# Side-chain requirements of a minibinder against a Thermoproteaceae thioredoxin

## The site and the starting interface

The surface around the active-site cysteines of this Thermoproteaceae thioredoxin posed a problem of recognition with few polar handles. It was rich in proline, alanine and larger hydrophobic residues, whose side chains offer little hydrogen bonding to orient a partner. The partner examined here was an 81-residue minibinder of three helices.

Target sequence: MTVNNTSNVNNKEDDELNKLLERRARELARAVGNEPVELDADNFDNFIRSKRVVVVDFWAPWCAPCFLLEPILKALAKEMPCVGFGRLNTQEWPDVAAKYDVMSLPTVIIFRNGEPVDFVIGAVPKKIIADKIRRILSEN

Starting binder sequence: SRYTRAQARRIKRLLEERFQEEYGLTEDDAEDVAERTEEMLEEGERLAATSVDREVARVDREAAAALRRFLRLEEILARIQ

In silico complex, binder last:
């Protein structure tokens, strides 16, 4: 009667599976950790230069169409981890909004290397924003 | 509340469908946004009805009206009657 000596093989395969699962969990955490950042006057300039492409949603609490964009930007952030996403409350930070000539809400500004290169005025479908981002990503 | 529970559920479902179709939201996100807009509508009506300052009450009524126009609420109400 021979004892089956498969326990070492099973432990080795379980160890490799655990490493893969841990790597996948870290990858998922990074994707979730790319949620839109709440911006202020102190972090705005550094944030728009933190990645090659950064998208900022300018909003206010009194702006009903603005909260349609919140889930849209969260979804895009998950889909595009190489793109930075931020939100700026214009009621709290009117000087930042004025710097970028934001005159109506919501406004989305797309930055490339810290410079504004495209704008979206008003609440728009997710596809409109996604297509603009993809075009800008492809232009370099 | 201006609406029966059945009417409110109907309004919410129609907003959810619009948010998915027009804005590309997932079903879960559309439900969350529809619930938040319903809450905003109810709060706006409550503030307009209970404000003691006439100017604040007028501003609240105008804000509630603007939200109703954005949601195209009259179109929804016509569909559920």

All structures were predicted, and each effect described reflects a computed assessment of the modelled interface rather than a measurement.

In the starting model, the binder's first helix placed Phe19 and Tyr23 against target Leu68, and Leu25 in the following loop covered target Pro71 and Ile72. Along its second helix, Asp29, Val33, Arg36 and Met40 followed the target from Pro71 back to Ala64, with Arg36 forming a salt bridge to target Glu70. From the third helix, Leu67 met target Ala64, and Phe70 met target Pro65 and Leu68. Each variant was made from, and compared with, the best design up to that point, termed the parent. All substitutions were in the binder.

## The flanks of the site, at target Trp62 and Pro71

The first variant changed Ala63 to Arg in the third helix, where the alanine had made no consistent contact with the target. The substitution was expected to help greatly and was carried forward. The arginine lay against target Trp62, which suggested that its length had brought an unused surface within reach. Arginine can suit an exposed tryptophan, since its methylene groups can cover the ring and its guanidinium group can form a cation–π interaction.

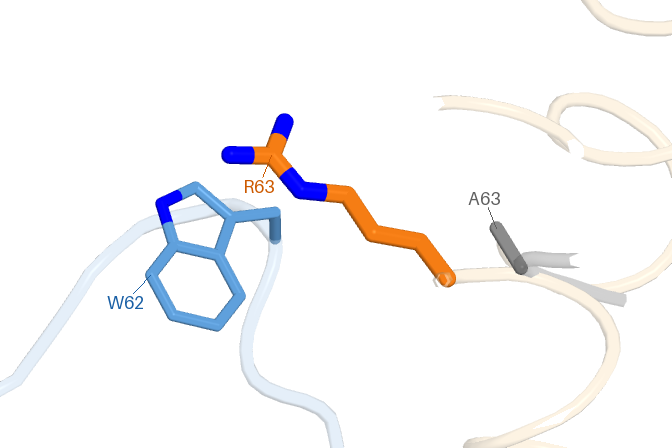
Ala63 to Arg is shown beside target Trp62, with the old side chain in gray, the new one in orange and the target residue in blue. Throughout, dashed lines are the polar contacts of just the one model drawn; the discussion ignores those that don't recur across predictions.

In the second helix, Asp29 to Gln altered a residue that rested on target Pro71. This change was expected to hurt, and the parent was retained. Glutamine still met Pro71, but binder Leu67 lost its contact with target Ala64. The longer, neutral side chain may have shifted how the binder sat on the site.

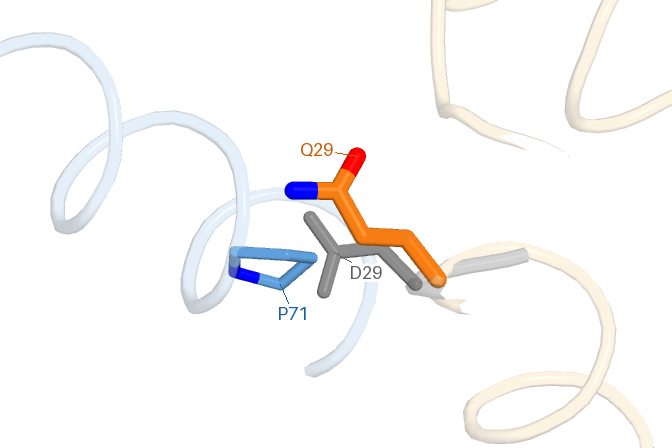
Asp29 to Gln is shown with target Pro71.

The next variant combined Phe19 to Leu, at a first-helix contact with target Leu68, and Leu25 to Phe, at the loop contact with target Pro71 and Ile72. The exchange was expected to hurt severely. The binder could no longer be placed reliably, so no new contacts could be assigned. Because the overall composition was unchanged, the result suggested that the location of each hydrophobic shape mattered, although either substitution could have been responsible.

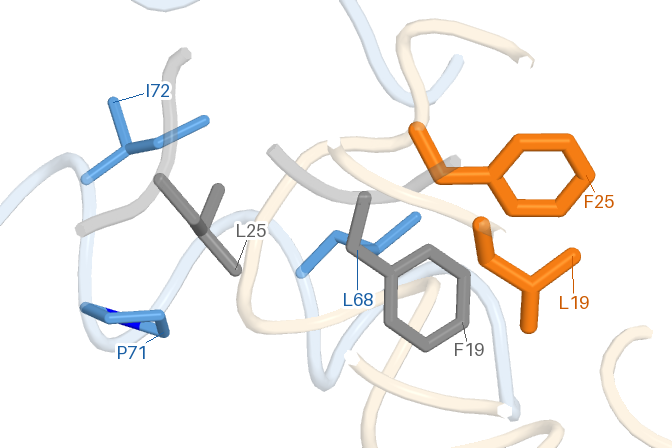
Phe19 to Leu and Leu25 to Phe are superimposed on the parent's pose, with target Leu68, Pro71 and Ile72.

## The second helix over target Ala64 and Phe67

Asp29 to Phe was paired with Met40 to Val. In the parent, the aspartate touched target Pro71, while the methionine spanned target Trp62, Ala64 and Phe67. Together they were expected to hurt badly, and the prediction settled on no dependable binding mode. A short, branched valine probably could not cover the same surface as methionine, but the bulky ring at position 29 may also have interfered.

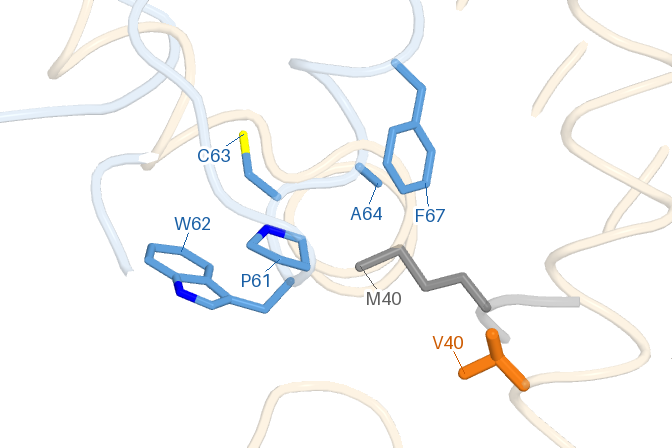
Met40 to Val is laid onto the parent's pose, with target Pro61, Trp62, Cys63, Ala64 and Phe67.

Another variant carried Thr37 to Val in the second helix and Asp60 to Ser in the third. The threonine had grazed target Phe67, and the aspartate had no regular partner on the target. This pair was expected to help, and both substitutions entered the parent. Val37 lightly touched target Ala64, while Ser60 made no lasting contact. Valine resembles threonine in shape but has a methyl group in place of the hydroxyl, which plausibly suited these nonpolar neighbours. This comparison alone could not apportion the gain.

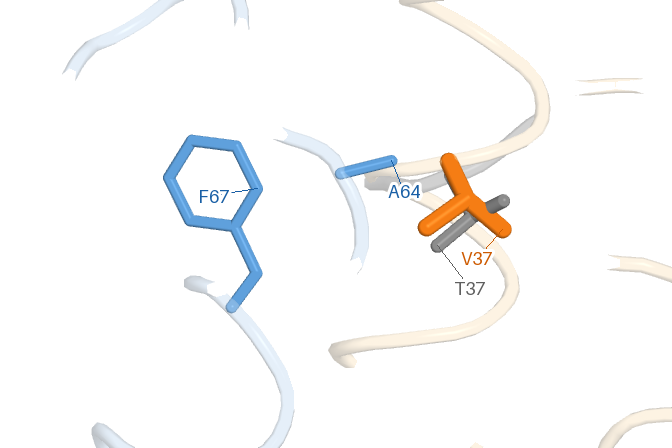
Thr37 to Val is shown with target Ala64 and Phe67.

## The first helix and the target loop from Ala123 to Pro125

Glu22 to Gln removed a charge from a first-helix residue that only brushed target Pro125. It was expected to hurt and was not kept. Glutamine made the same marginal contact, so packing did not explain the result. A longer-range attraction between the glutamate and target lysines such as Lys126 was one possibility.

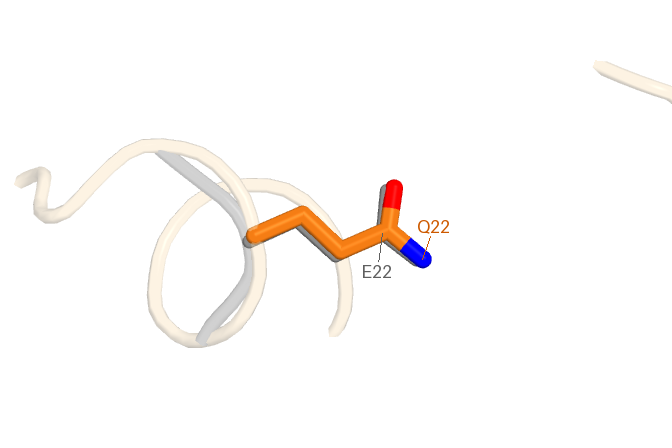
Glu22 to Gln is shown alone, with no target residue near enough to be drawn.

The adjacent position was changed from Tyr23 to Lys. The tyrosine had nestled against target Leu68, Ala123 and Val124, and its backbone was hydrogen-bonded to that of target Lys126. Lysine was expected to hurt greatly, and it left the binder's position unresolved. The likely cause was the replacement of a broad ring by a flexible, charged chain among nonpolar target residues.

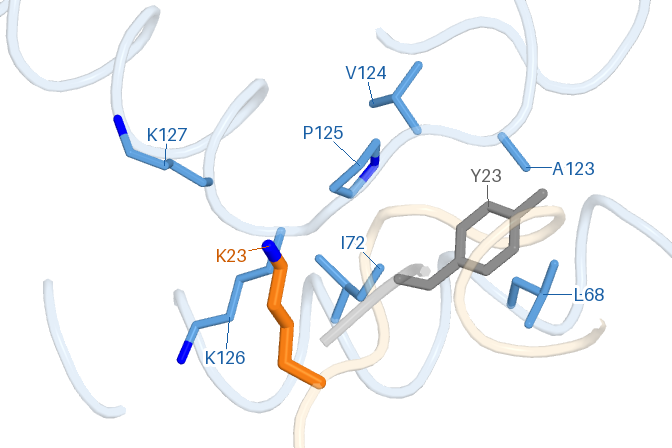
Tyr23 to Lys is overlaid on the parent's pose, with target Leu68, Ile72, Ala123, Val124, Pro125, Lys126 and Lys127.

Tyr23 to Phe altered the same contact with target Leu68, Ala123 and Val124, and came with Gly44 to His at a second-helix position that had no steady contact. The combination was expected to hurt. Phe23 preserved the packing and the backbone hydrogen bond, and His44 found no stable partner. Binder Leu25 even gained a contact with target Leu68, and the salt bridge from binder Arg36 to target Glu70, absent in this parent, returned. The contacts therefore gave no explanation, and the cost could have come from the missing hydroxyl or the added histidine.

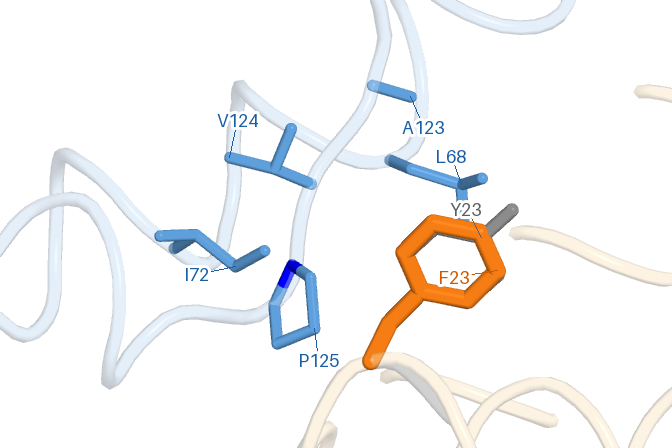
Tyr23 to Phe is shown with target Leu68, Ile72, Ala123, Val124 and Pro125.

## The periphery of the interface

Glu38 to Leu, in the second helix, and Ser51 to Ala, in the loop after it, replaced polar residues that made no persistent contact with the target. The two were expected to help, and this variant became the parent. Neither new side chain engaged the target, but binder Val37 now sat firmly against target Ala64. An indirect effect on the binder's own conformation seemed plausible, though it could not be assigned to either substitution.

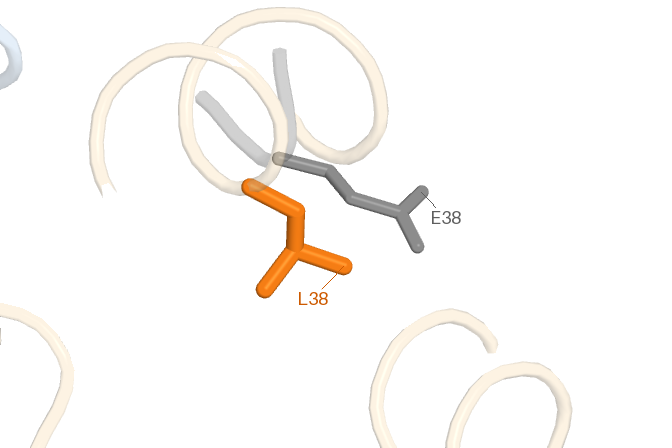
Glu38 to Leu is shown with no target residue in drawing range.

## The central contacts around target Phe67 and Leu68

Val33 to Trp enlarged a second-helix residue that lay against target Phe67 and Leu68. This single substitution was expected to hurt severely, and no trustworthy arrangement of the complex emerged. The indole was probably too large for a place where the binder and target helices approached closely.

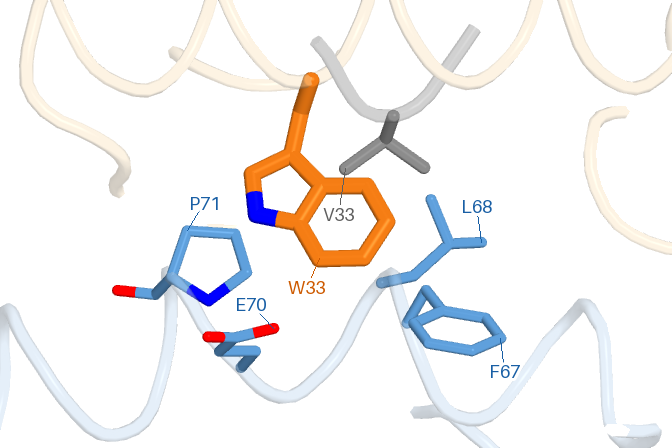
Val33 to Trp is shown with target Phe67, Leu68, Glu70 and Pro71.

Tyr23 to Phe was then combined with Val37 to Thr, changing the ring on target Leu68, Ala123 and Val124 and the valine on target Ala64. These substitutions were expected to hurt. Phe23 again kept the tyrosine's contacts, whereas Thr37 only skimmed target Ala64 and Phe67, and binder Arg36 regained its salt bridge to target Glu70. A poorer match at position 37 may have contributed, but its effect was not separated from that of the ring change.

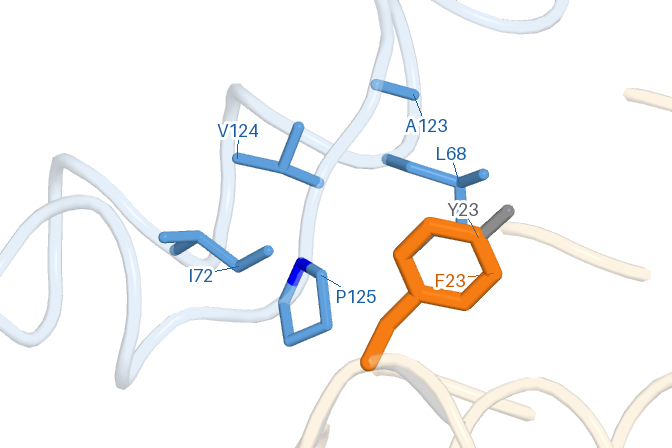
Tyr23 to Phe appears among target Leu68, Ile72, Ala123, Val124 and Pro125.

A related variant joined Val37 to Thr, at the contact with target Ala64, with Gly44 to His, where the glycine had no settled contact. This pairing was also expected to hurt. Here the threonine stayed against Ala64, the histidine grazed target Trp62, and the salt bridge to target Glu70 formed again. With no contact lost, the polarity of threonine was a possible cause, as was some cost of the histidine.

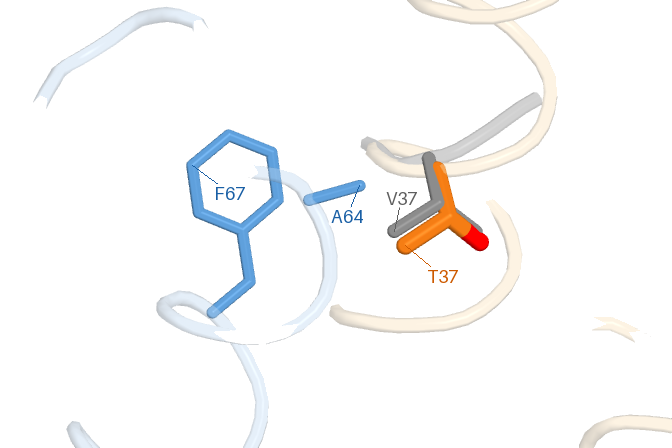
Val37 to Thr is shown with target Ala64 and Phe67.

Phe19 to Leu and Tyr23 to Thr together replaced the first-helix rings that met target Leu68, the tyrosine also reaching target Ala123 and Val124. The double change was expected to hurt greatly. The binder's placement became uncertain, perhaps because the smaller side chains left this nonpolar patch poorly covered.

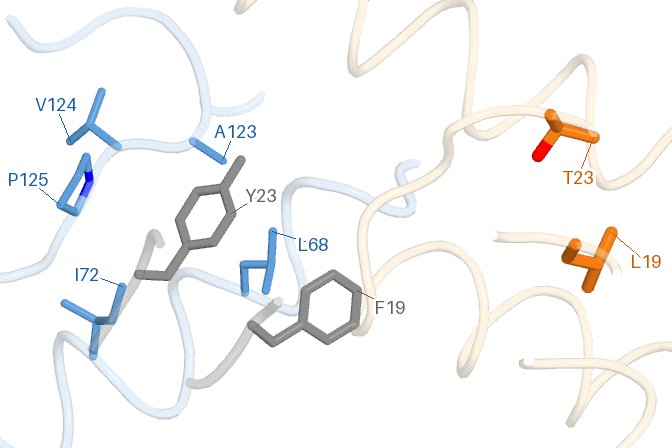
Phe19 to Leu and Tyr23 to Thr are superimposed on the parent's pose, with target Leu68, Ile72, Ala123, Val124 and Pro125.

In the loop, Leu25 to Met changed the residue covering target Pro71 and Ile72, while Arg36 to Gln shortened a second-helix side chain lying on target Phe67. Made together, they were expected to hurt badly, and the model was too uncertain for contacts to be read. Methionine may have fitted less snugly than branched leucine, or glutamine may have been a poorer partner than arginine for the aromatic ring.

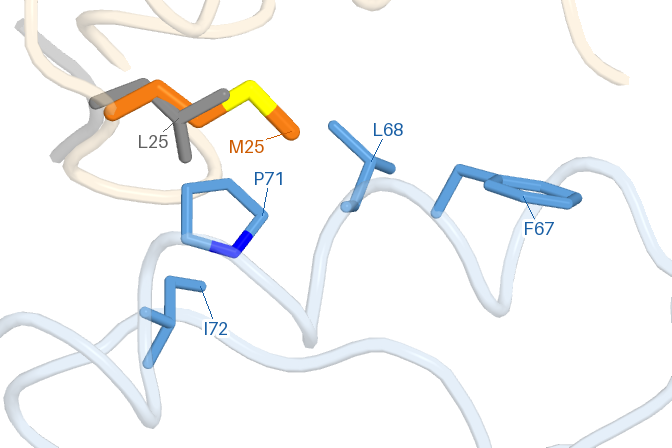
Leu25 to Met is laid onto the parent's pose, with target Phe67, Leu68, Pro71 and Ile72.

Phe19 to Ile was examined alongside Tyr23 to Phe, again altering the rings that shared target Leu68. This variant's changes were expected to hurt severely, with no reliable docking of the binder. Phe23 had preserved the binding mode in other variants, so suspicion fell on the β-branched isoleucine or on the combination, although position 19 was never changed alone.

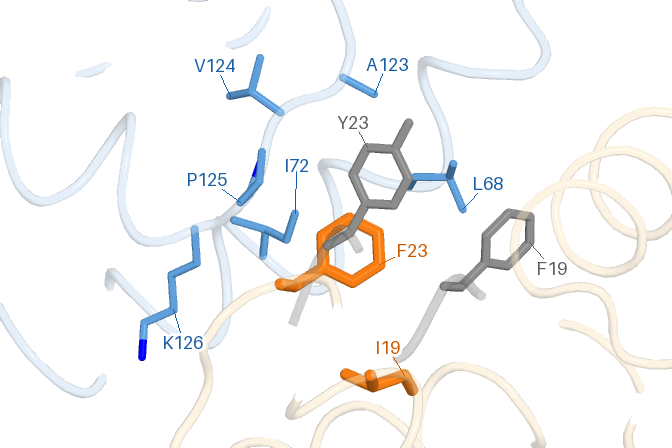
Phe19 to Ile and Tyr23 to Phe are shown with target Leu68, Ile72, Ala123, Val124, Pro125 and Lys126.

Glu22 to Leu, at the glancing contact with target Pro125, accompanied Val33 to Tyr, at the contact with target Phe67 and Leu68. The pair was expected to hurt greatly and gave no well-defined complex. Crowding by a large ring at position 33 would agree with the tryptophan result, although removal of the glutamate could have added to the penalty.

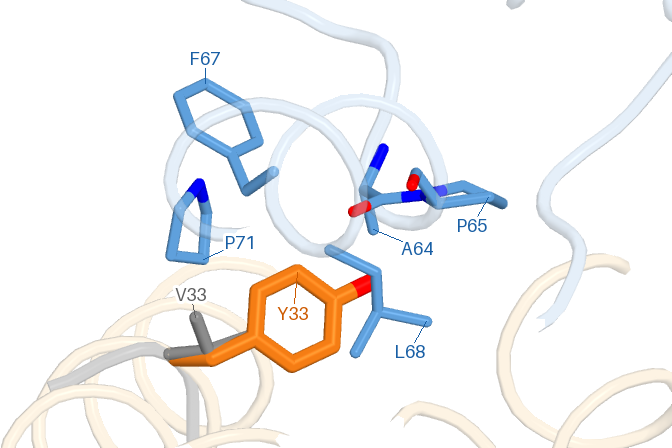
Val33 to Tyr is overlaid on the parent's pose, with target Ala64, Pro65, Phe67, Leu68 and Pro71.

Val37 to Thr was also made by itself, at the second-helix contact with target Ala64. On its own it was expected to hurt, and the parent stood. Threonine touched target Ala64 and Phe67 only lightly, while binder Arg36 recovered its salt bridge to target Glu70 and binder Met40 reached target Cys63. This comparison isolated a preference for valine, probably because a hydroxyl group is costly to shield from water beside nonpolar residues.

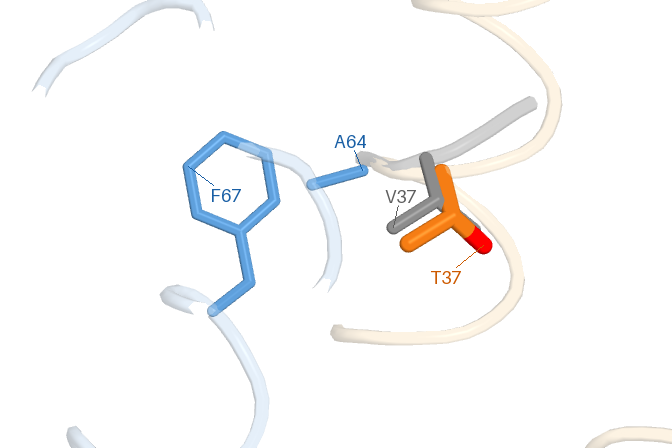
The single substitution Val37 to Thr appears beside target Ala64 and Phe67.

## The interface as a whole

The best design carried Thr37 to Val, Glu38 to Leu, Ser51 to Ala, Asp60 to Ser and Ala63 to Arg. Relative to the start, these substitutions were together expected to help greatly, and the interface was predicted with confidence.

Final binder sequence: SRYTRAQARRIKRLLEERFQEEYGLTEDDAEDVAERVLEMLEEGERLAATAVDREVARVSRERAAALRRFLRLEEILARIQ

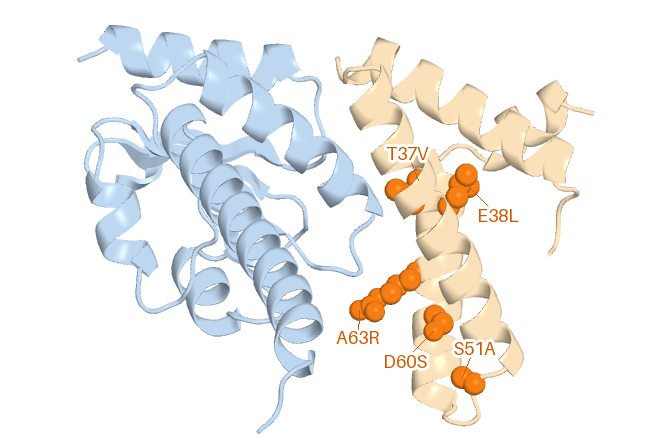
The final complex is shown with the target in pale blue, the binder in pale orange and the side chains that differ from the start as orange spheres.

The predictions favored a closely fitted, largely nonpolar binder face. On the first helix and its loop, this meant aromatic Phe19 and Tyr23 over target Leu68, with the tyrosine extending to target Ala123 and Val124, and Leu25 over target Pro71 and Ile72. On the second helix, it meant compact valines at positions 33 and 37, with the longer Arg36 and Met40 lying across target Phe67. On the third, Leu67 and Phe70 supplied hydrophobic contacts that were never varied, and Arg63 reached target Trp62. Single substitutions supported the binder's Tyr23, Val33, Val37 and Arg63, and favored acidic Glu22 and Asp29 over glutamine. The evidence for its Phe19, Leu25, Arg36 and Met40, and for the peripheral Leu38, Ala51 and Ser60, came only from paired changes.

The predictions disfavored large rings at binder position 33, lysine at 23, threonine at 37, and every combination that removed the ring at 19. They also gave little reason to pursue the salt bridge to target Glu70 at the expense of nonpolar fit, since it appeared in several poorer variants and was absent from the best.